User: The target is a DUF2750 domain-containing protein from Alteromonadaceae: MAEAIDSTLLATIAQYTPEERLNYLVKEVVKHQQVWILTDNDGCVMLNTDDEDCAPVWPSEAFAQAWATGEWADCKAIAIELKTWRTRWTYGLEGDNVAIAAFPSDDEEGLVISAQEFDYELQQLINKKKVN

The starting antibody Fv, numbered sequentially along each chain (H: heavy, L: light, target residues unprefixed), is: VH: QVQLVQSGAEVKKPGASVKVSCKASGYTFTDYLIHWVRQAPGQGLEWMGRIYLYYGVTKYAPRLQDRVTMTRDTSTSTVYMELSSLRSEDTAVYYCARGDFDGNFVMYYWGQGTTVTVSS VL: DVVMTQSPLSLPVTLGQPASISCKSSQSLKLRYYGGPLNWFQQRPGQSPRRLIYEISNRDSGVPDRFSGSGSGTDFTLKISRVEAEDVGVYYCMQDLYYPFTFGQGTRLEIK

Backbone model:
């Protein structure tokens, strides 16, 4: 059972800009060493925008599952270990010309960035850890 | 060269707790997951959980979640696994294991194992 | 929990003959952009486990090429093309996609 999202956290995040949502996402991914996606029996859920296909990603199971409504109600949130994401998913998404939708919500699609740009943000935070 | 060196064998009574240590050497960064796996005598392997050393965040197997605690001391590169409310069924060899930095190498480096015996 | 089911549980083999170990998962382990979350471990008597194969088919450094892994979805196989005396031990498959990570019950390989 996915843990319920804290109401104080929801209120705080509701005020975030798209850039702040990306920053929160990157921090949670590095902290927990995992990226959350939605899947069905056939694979990863993908969103089509006017300009490109994108893979939505979330900082936690609870956020991913809360987004999974309507046509996605039967989808499951699953964690991809960070190291698998960086070594396989980043390159696979780039090869398929698929962008990242960073932490979408009911009200917002999330910032759309390339898989390489997302990996750069992850690397920068990982590097800060090494220096400290 | 990466080494994982575990604390020595323990004999405990039912109801007690045990704390096993696992010291990593051969590398100075804390950017790894440490897994704990146990093996009862004559039995197979059971994954207990893992800890990310840098932040200390954990994920535990659900059937042990109420009794297991994993912690770390980043200054000594040491991970601890504590199992409380011990039962005879907890008699096992307890292993720590490190995944590889590249993410494709779950449980690649293994400690030598720590025998925990729970008997009255 | 994903149940990993190995067969056979006991595998007596004549030296120099091939061996094959099956591992089946209770859920599909197939996912786009993943090499396959299925690993094989060997445990020799009295020793810690040793990883042989990761991501279904990739041999770790120092693992002889007589070991090979294959499969997809729910069905996976470890093969030893010609069994040697040093191969005696217990072999475990393990999935690392769904928490909790789970092992098969083990296959004991013995020389006849």
């Amino acid at each position: 059972m996915a843990e319920a999202i804290d109401s104080t956290l929801l209120a705080t995040i509701a005020q975030y800009t798209p850039e702040e949502r990306l920053n929160y996402l990157v921090k949670e991914v590095v902290k927990h060493q995992q990226v959350w996606i939605l899947t069905d029996n056939d694979g990863c859920v993908m969103l089509n925008t006017d300009d490109e296909d994108c893979a939505p990603v979330w900082p936690s199971e609870a956020f991913a599952q809360a987004w999974a409504t309507g046509e996605w109600a039967d989808c499951k949130a699953i964690a991809i270990e960070l190291k698998t994401w960086r070594t396989r998913w980043t390159y696979g998404l780039e090869g398929d010309n698929v962008a990242i939708a960073a932490f979408p919500s009911d009200d917002e699609e999330g910032l759309v960035i390339s898989a390489q740009e997302f990996d750069y943000e992850l690397q920068q935070l990982i590097n800060k850890k090494k220096v400290n | 060269q990466v080494q994982l060196v575990q604390s020595g064998a323990e004999v405990k009574k039912p109801g007690a707790s045990v704390k096993v240590s696992c010291k990593a050497s051969g590398y100075t960064f804390t950017d790894y997951l440490i897994h704990w796996v146990r093996q009862a005598p004559g039995q197979g392997l059971e994954w207990m959980g893992r800890i990310y050393l840098y932040y200390g965040v954990t994920k535990y197997a659900p059937r042990l979640q109420d009794r297991v605690t994993m912690t770390r001391d980043t200054s000594t590169s040491t991970v601890y696994m504590e199992l409380s409310s011990l039962r005879s069924e907890d008699t096992a060899v307890y292993y720590c294991a490190r995944g590889d930095f590249d993410g494709n190498f779950v449980m690649y480096y293994w400690g030598q194992g720590t025998t925990v015996t729970v008997s009255s | 929990d994903v149940v990993m089911t190995q067969s056979p549980l006991s595998l007596p083999v004549t030296l120099g003959q091939p061996a094959s170990i099956s591992c089946k998962s209770s859920q599909s382990l197939k996912l786009r952009y993943y090499g396959g979350p299925l690993n094989w471990f060997q445990q020799r008597p009295g020793q810690s486990p040793r990883r042989l194969i990761y991501e279904i088919s990739n041999r770790d450094s120092g693992v002889p090429d007589r070991f090979s892994g294959s499969g997809s979805g729910t069905d996976f196989t470890l093969k030893i093309s010609r069994v040697e005396a040093e191969d005696v031990g217990v072999y475990y498959c393990m999935q690392d996609l769904y928490y909790p990570f789970t092992f098969g019950q083990g296959t004991r390989l013995e020389i006849k």

Reply: All structures and binding changes here come from computational predictions, not measurements.

User: Does H:Phe101Asp favour or disfavour complex formation?

Reply: It is predicted to favour it strongly, and this variant becomes the reference for further mutations. In CDR-H3, the phenylalanine only grazes Lys83, and the aspartate has no stable contact. H:Phe105 now packs against Glu81, while L:Leu97 leaves Ile78. Direct contacts do not explain so large a gain, though an acid may suit the nearby target lysines better than a ring does.

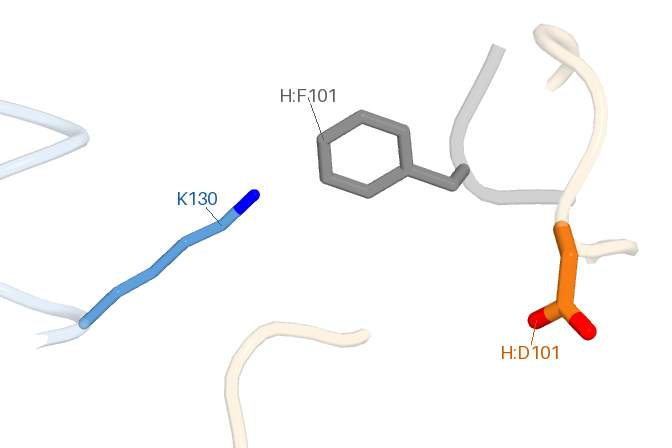
H:Phe101Asp near Lys130, with the old side chain gray, the new one orange and the target blue. Each close-up shows one of several predicted models, with close polar atoms joined by dashes; the discussion ignores those that don't recur across predictions.

User: Is H:Tyr52Asp + H:Val57Ser tolerated without loss of affinity?

Reply: No, predicted affinity falls sharply. In the reference's CDR-H2, H:Tyr52 hydrogen-bonds to Gln33 and Lys129, and H:Val57 rests against Lys31 and His32. The variant cannot be placed reliably, so its contacts are unknown. Small polar residues probably cover this helix end poorly.

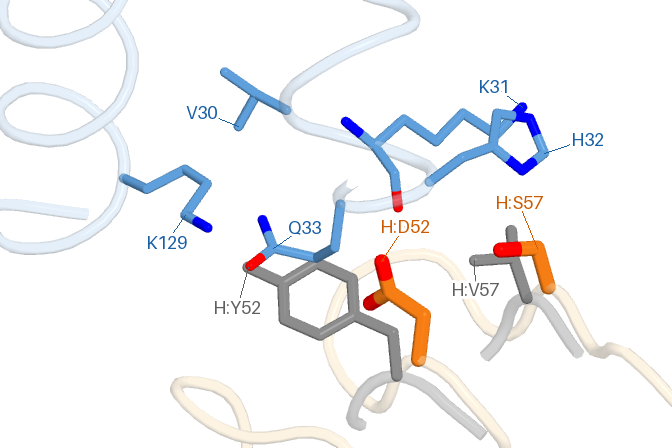
H:Tyr52Asp + H:Val57Ser overlaid on the reference pose, near Lys31, His32, Gln33 and Lys129.

User: Is H:Gly103Ser + L:Gly35Pro a stronger binder than the reference?

Reply: Yes, it is modelled as stronger, and both mutations are kept. H:Gly103 brushes Lys83 and Thr87, whereas the serine has no lasting contact. In CDR-L1, proline turns a glancing contact with Arg88 into packing. Replacing glycines may also stiffen both loops, but neither mutation can be credited alone.

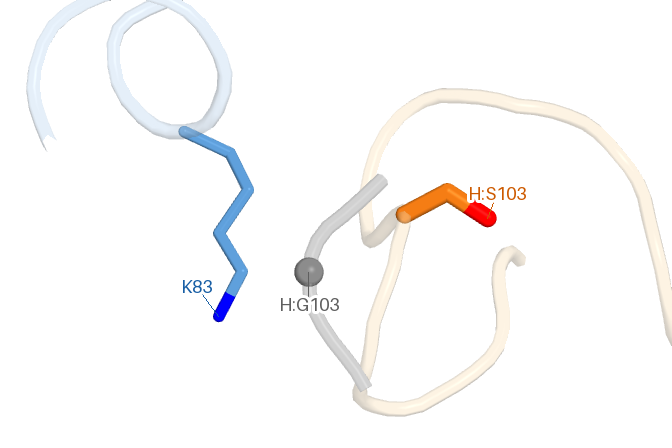
H:Gly103Ser beside Lys83.

User: Evaluate the effect of H:Asp102Thr on affinity.

Reply: No discernible effect is predicted, so the reference stands. The aspartate skims Lys83 and the threonine skims Thr87, suggesting that this CDR-H3 side chain contributes little.

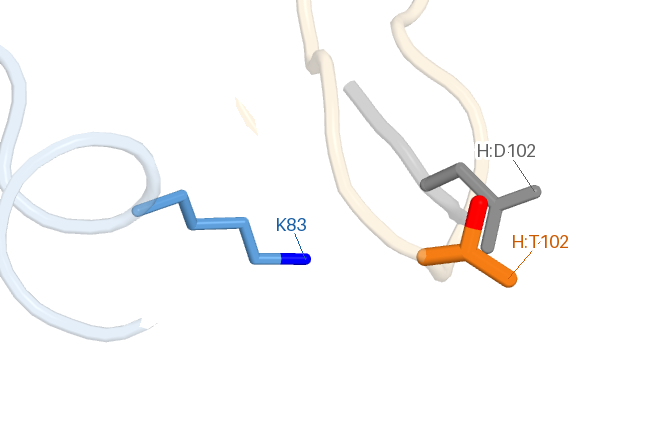
H:Asp102Thr beside Lys83.

User: Is complex formation favoured or disfavoured by H:Tyr55Lys + H:Asp102Lys?

Reply: Disfavoured, in the prediction. H:Tyr55 lies against Lys31 and Lys129, but lysine there hardly reaches Lys31. H:Tyr52 and H:Tyr54 also lose contacts with Lys129. New interactions, including a backbone hydrogen bond from H:Lys102 to Arg88, do not compensate. Two added positive charges plausibly sit badly against these basic patches.

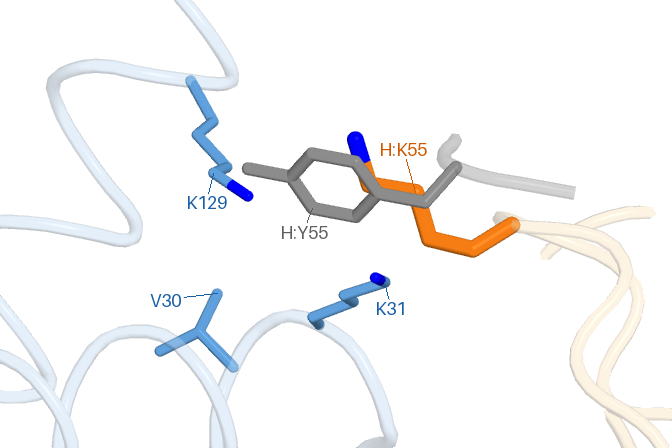
H:Tyr55Lys with Val30, Lys31 and Lys129.

User: Can the binder take H:Lys59Leu + L:Leu31Tyr without losing affinity?

Reply: No, the computed loss is large. L:Leu31 nestles among Cys44, Ile78 and Trp89, while tyrosine meets Thr39 and Cys44. The binder shifts, and L:Tyr99 loses its hydrogen bonds to Gln34 and Glu81. Either residue at H:59 makes only faint contact, so a ring too bulky for the hydrophobic patch is a likely, though unisolated, cause.

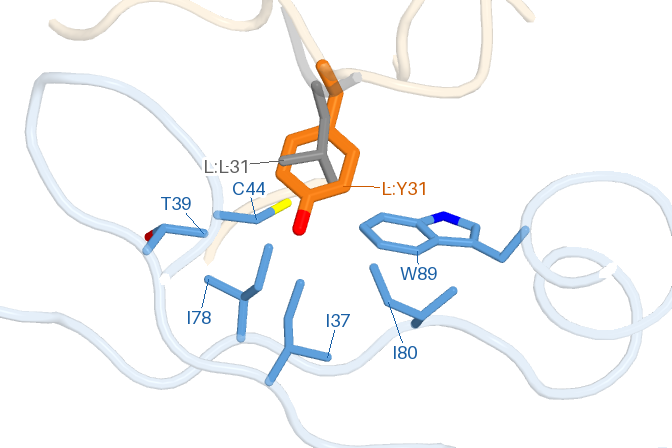
L:Leu31Tyr among Thr39, Cys44, Ile78 and Trp89.

User: Does L:Leu31Ile + L:Pro35Leu bind more strongly than the reference?

Reply: No, predicted binding is equivalent, and neither mutation is kept. Isoleucine preserves the packing with Cys44, Ile78 and Trp89, as suits a similar aliphatic side chain. L:Leu35 gives up the proline's contact with Arg88, while L:Arg32 gains one with Met46. That proline contact therefore seems dispensable.

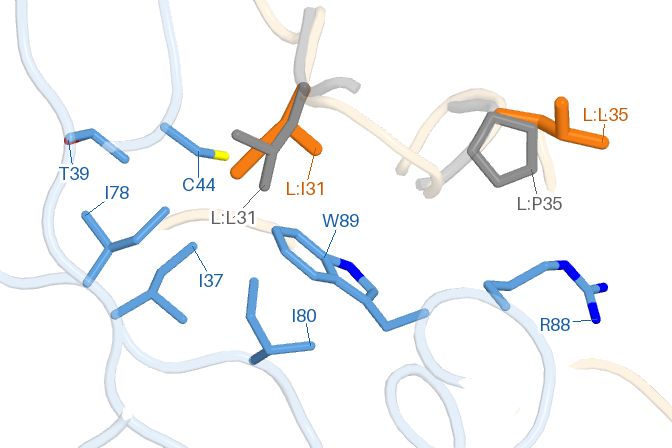
L:Leu31Ile + L:Pro35Leu with Cys44, Ile78, Arg88 and Trp89.

User: How does H:Asp100Thr + L:Tyr98Thr affect affinity?

Reply: Predicted affinity increases, making this the reference. H:Asp100 has no stable contact, and its replacement just reaches Lys83. In CDR-L3, tyrosine packing against Ile78 gives way to light contact with Lys76, Ala77 and Ile78. The benefit may be indirect: H:Arg50 bonds to Gln34, H:Lys59 pairs with Glu61 and H:Asn104 packs against Glu81, although H:Arg50 and L:Tyr99 release Glu81 and L:Leu31 leaves Trp89.

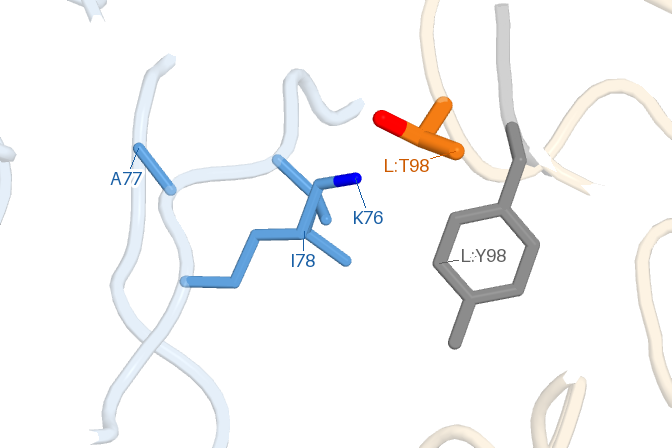
L:Tyr98Thr alongside Lys76, Ala77 and Ile78.

User: Does H:Asn104Asp favour or disfavour the complex?

Reply: It is predicted to disfavour it. The asparagine in CDR-H3 rests against Glu81, whereas aspartate lies against Lys83. Their shapes are similar, so repulsion from Glu81 is a reasonable inference. L:Tyr99 regains Glu81, but the links from H:Arg50 to Gln34, H:Lys59 to Glu61 and H:Phe105 to Ala79 disappear.

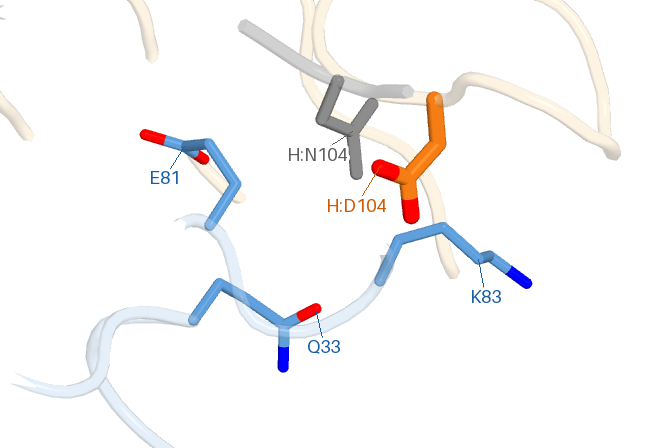
H:Asn104Asp with Gln33, Glu81 and Lys83.

User: Is affinity preserved with H:Asp31Thr + H:Tyr54Lys?

Reply: No, it is expected to drop steeply. In the reference, H:Asp31 of CDR-H1 forms a salt bridge with Lys129, while H:Tyr54 packs along that lysine and hydrogen-bonds to its backbone. No dependable pose emerges for the variant. Removing an acid and adding a base probably makes this site inhospitable to Lys129.

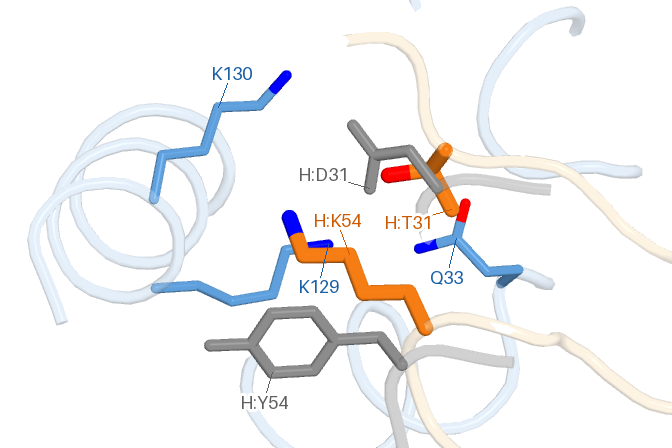
H:Asp31Thr + H:Tyr54Lys overlaid on the reference pose, near Gln33, Lys129 and Lys130.

User: Is H:Tyr54Asp a stronger binder than the reference?

Reply: No, it is modelled as much weaker. The tyrosine's hold on Lys129 is gone, and aspartate finds no steady partner. The binder moves, gaining bonds to Glu81 and Lys83 but losing contacts with Lys31, His32 and Gln34. A complementary charge apparently cannot replace the tyrosine's packing and hydrogen bond.

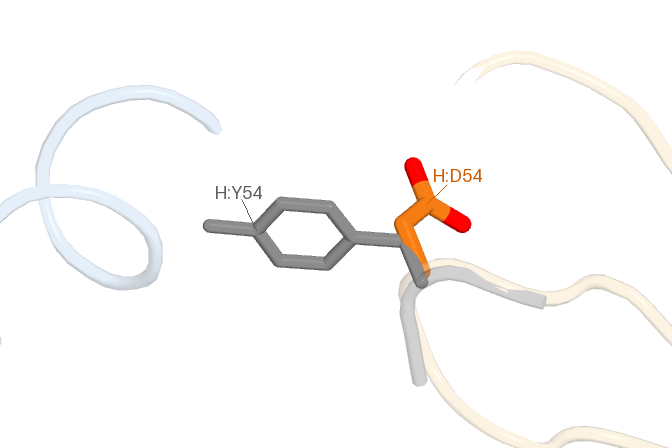
H:Tyr54Asp with the reference binder overlaid on the new pose, and no target residue close enough to draw.

User: Evaluate the effect of L:Thr98Tyr + L:Tyr99Pro on affinity.

Reply: Computed affinity decreases greatly. Restoring L:Tyr98 turns light contact with Ile78 back into packing, but proline loses L:Tyr99's hydrogen bond to Gln34 and its packing against Trp36. H:Tyr54 also loses its bond to Lys129. Since earlier references carry L:Tyr98, the proline is the likelier main cause.

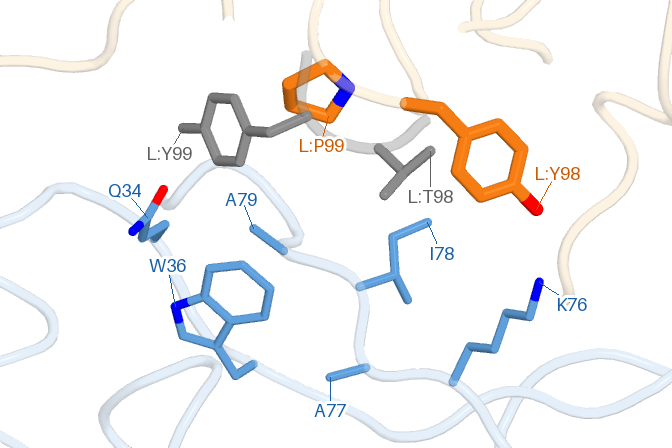
L:Thr98Tyr + L:Tyr99Pro with Gln34, Trp36 and Ile78.

User: Is complex formation favoured or disfavoured by H:Leu33Phe?

Reply: Favoured, according to the prediction, and this becomes the reference. The leucine in CDR-H1 makes no persistent contact, while phenylalanine packs against Gln33. The larger ring seems to fill a gap, outweighing the loss of H:Arg50's hydrogen bond to the His32 backbone and L:Arg32's salt bridge with Asp96.

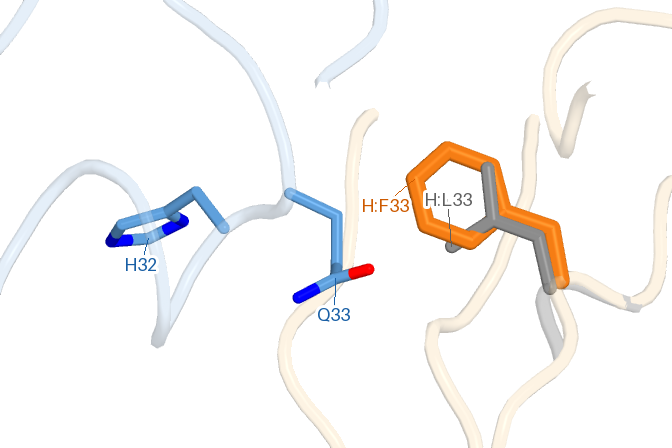
H:Leu33Phe beside His32 and Gln33.

User: Is L:Leu31Met tolerated without loss of affinity?

Reply: Yes, with predicted affinity unchanged, so leucine stays. Methionine keeps the packing against Ile80 and Trp89 and adds Ile78, and L:Arg32 regains Asp96. This patch appears to accept several medium-sized hydrophobic residues about equally.

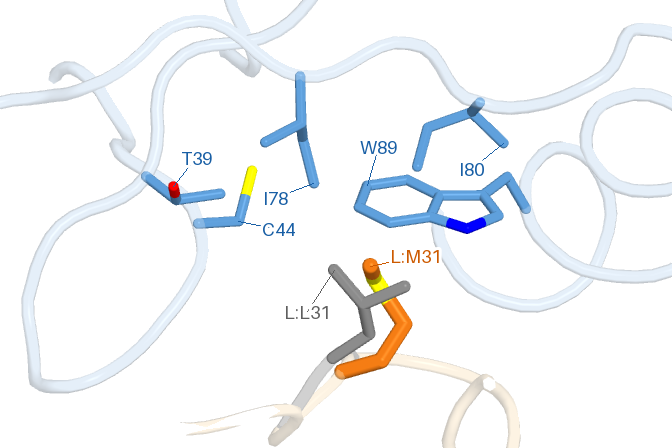
L:Leu31Met among Ile78, Ile80 and Trp89.

User: Does H:Tyr52Asp + H:Asn104Ile bind more strongly than the reference?

Reply: No, predicted binding is far weaker. In the reference, H:Tyr52 packs against Lys31 and Gln33 and hydrogen-bonds to Lys129, while H:Asn104 meets Glu81 through packing and a backbone hydrogen bond. The variant has no trustworthy pose. Both variants containing H:Tyr52Asp behave this way, which implicates it, although it is never tested alone.

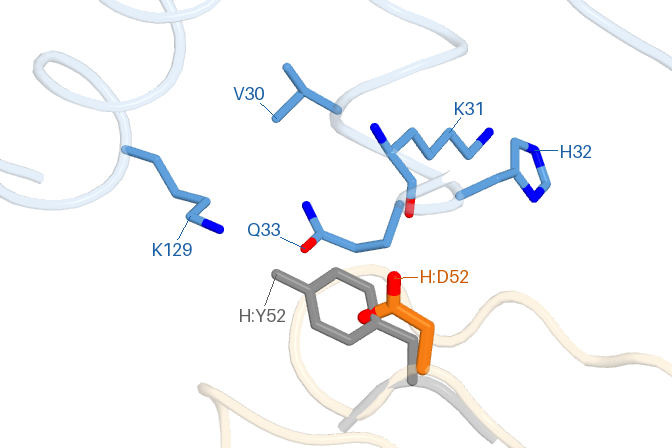
H:Tyr52Asp overlaid on the reference pose, near Lys31, Gln33 and Lys129.

User: What does H:Tyr54Trp + L:Tyr99Ile do to affinity?

Reply: Modelled affinity decreases sharply. Tryptophan still lies against Lys129 but lacks the tyrosine's hydrogen bond to its backbone, and isoleucine keeps neither Gln34 nor Trp36. CDR-H3 also trades two backbone hydrogen bonds to Lys83 for a salt bridge. Hydrophobic bulk seems a poor substitute for tyrosine at one or both positions.

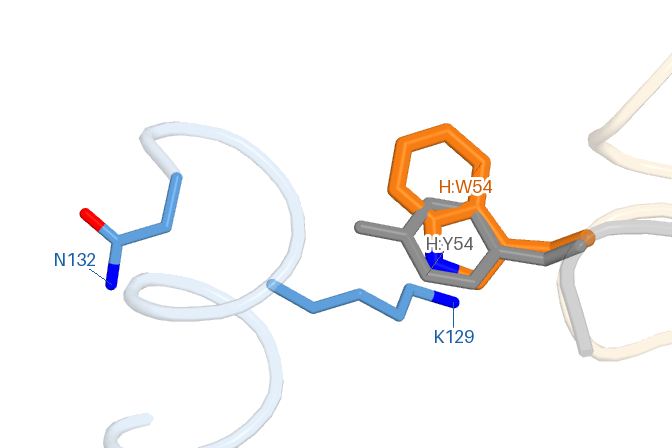
H:Tyr54Trp beside Lys129 and Asn132.

User: Does H:Lys59Arg favour or disfavour complex formation?

Reply: Neither, in the prediction, so lysine stays. Both residues form a salt bridge from CDR-H2 to Glu61, suggesting that either positive side chain serves. H:Asp101 loses its backbone hydrogen bond to Lys83 at no evident cost.

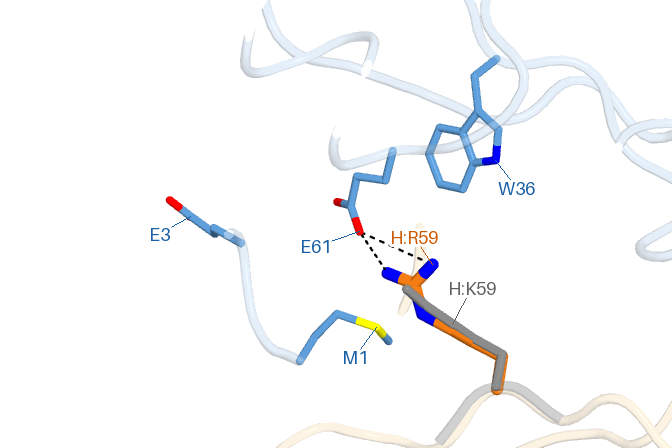
H:Lys59Arg with Met1, Glu3, Trp36 and Glu61.

User: Which design is best overall?

Reply: The one carrying H:Leu33Phe + H:Asp100Thr + H:Phe101Asp + H:Gly103Ser + L:Gly35Pro + L:Tyr98Thr. It has a confidently modelled interface and is predicted to bind far better than the start. Its sequence is: VH: QVQLVQSGAEVKKPGASVKVSCKASGYTFTDYFIHWVRQAPGQGLEWMGRIYLYYGVTKYAPRLQDRVTMTRDTSTSTVYMELSSLRSEDTAVYYCARGTDDSNFVMYYWGQGTTVTVSS VL: DVVMTQSPLSLPVTLGQPASISCKSSQSLKLRYYPGPLNWFQQRPGQSPRRLIYEISNRDSGVPDRFSGSGSGTDFTLKISRVEAEDVGVYYCMQDLTYPFTFGQGTRLEIK

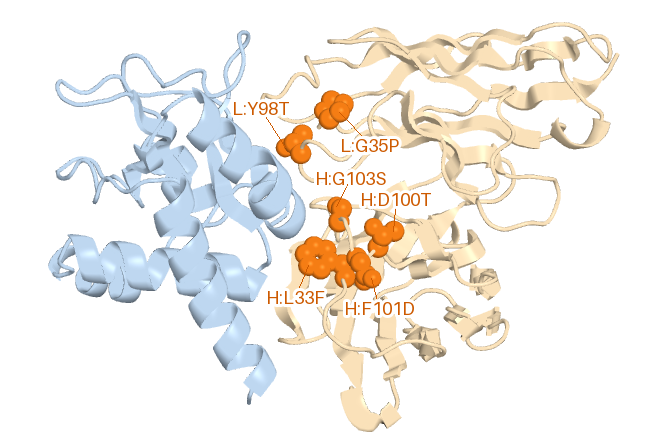
The whole final complex, with the target pale blue, the binder pale orange and side chains that differ from the start as orange spheres.

User: What does this target want from a binder?

Reply: The predictions favour aromatic cover around Lys31, Gln33 and Lys129: tyrosines at H:52, H:54 and H:55 and phenylalanine at H:33, flanked by H:Val57 and the acidic H:Asp31. They also favour tyrosine at L:99, spanning Gln34 and Trp36. Of these, only H:33 and H:54 are tested singly.

The hydrophobic patch around Ile78, Ile80 and Trp89 accepts leucine, isoleucine or methionine at L:31, and Glu61 pairs with lysine or arginine at H:59. Near Glu81 and Lys83, the predictions prefer aspartate to phenylalanine at H:101, and neutral asparagine to aspartate at H:104. Other contacts, including L:Tyr33 with Trp89 and Asp96, L:Glu55 with Arg88 and H:Phe105 with Ala79, are modelled but never varied.

The predictions argue against charged replacements for the CDR-H2 tyrosines, an acid facing Glu81 and, more tentatively, a bulky ring at L:31 or substitutes at H:54 and L:99 that give up tyrosine's combination of packing and hydrogen bonding.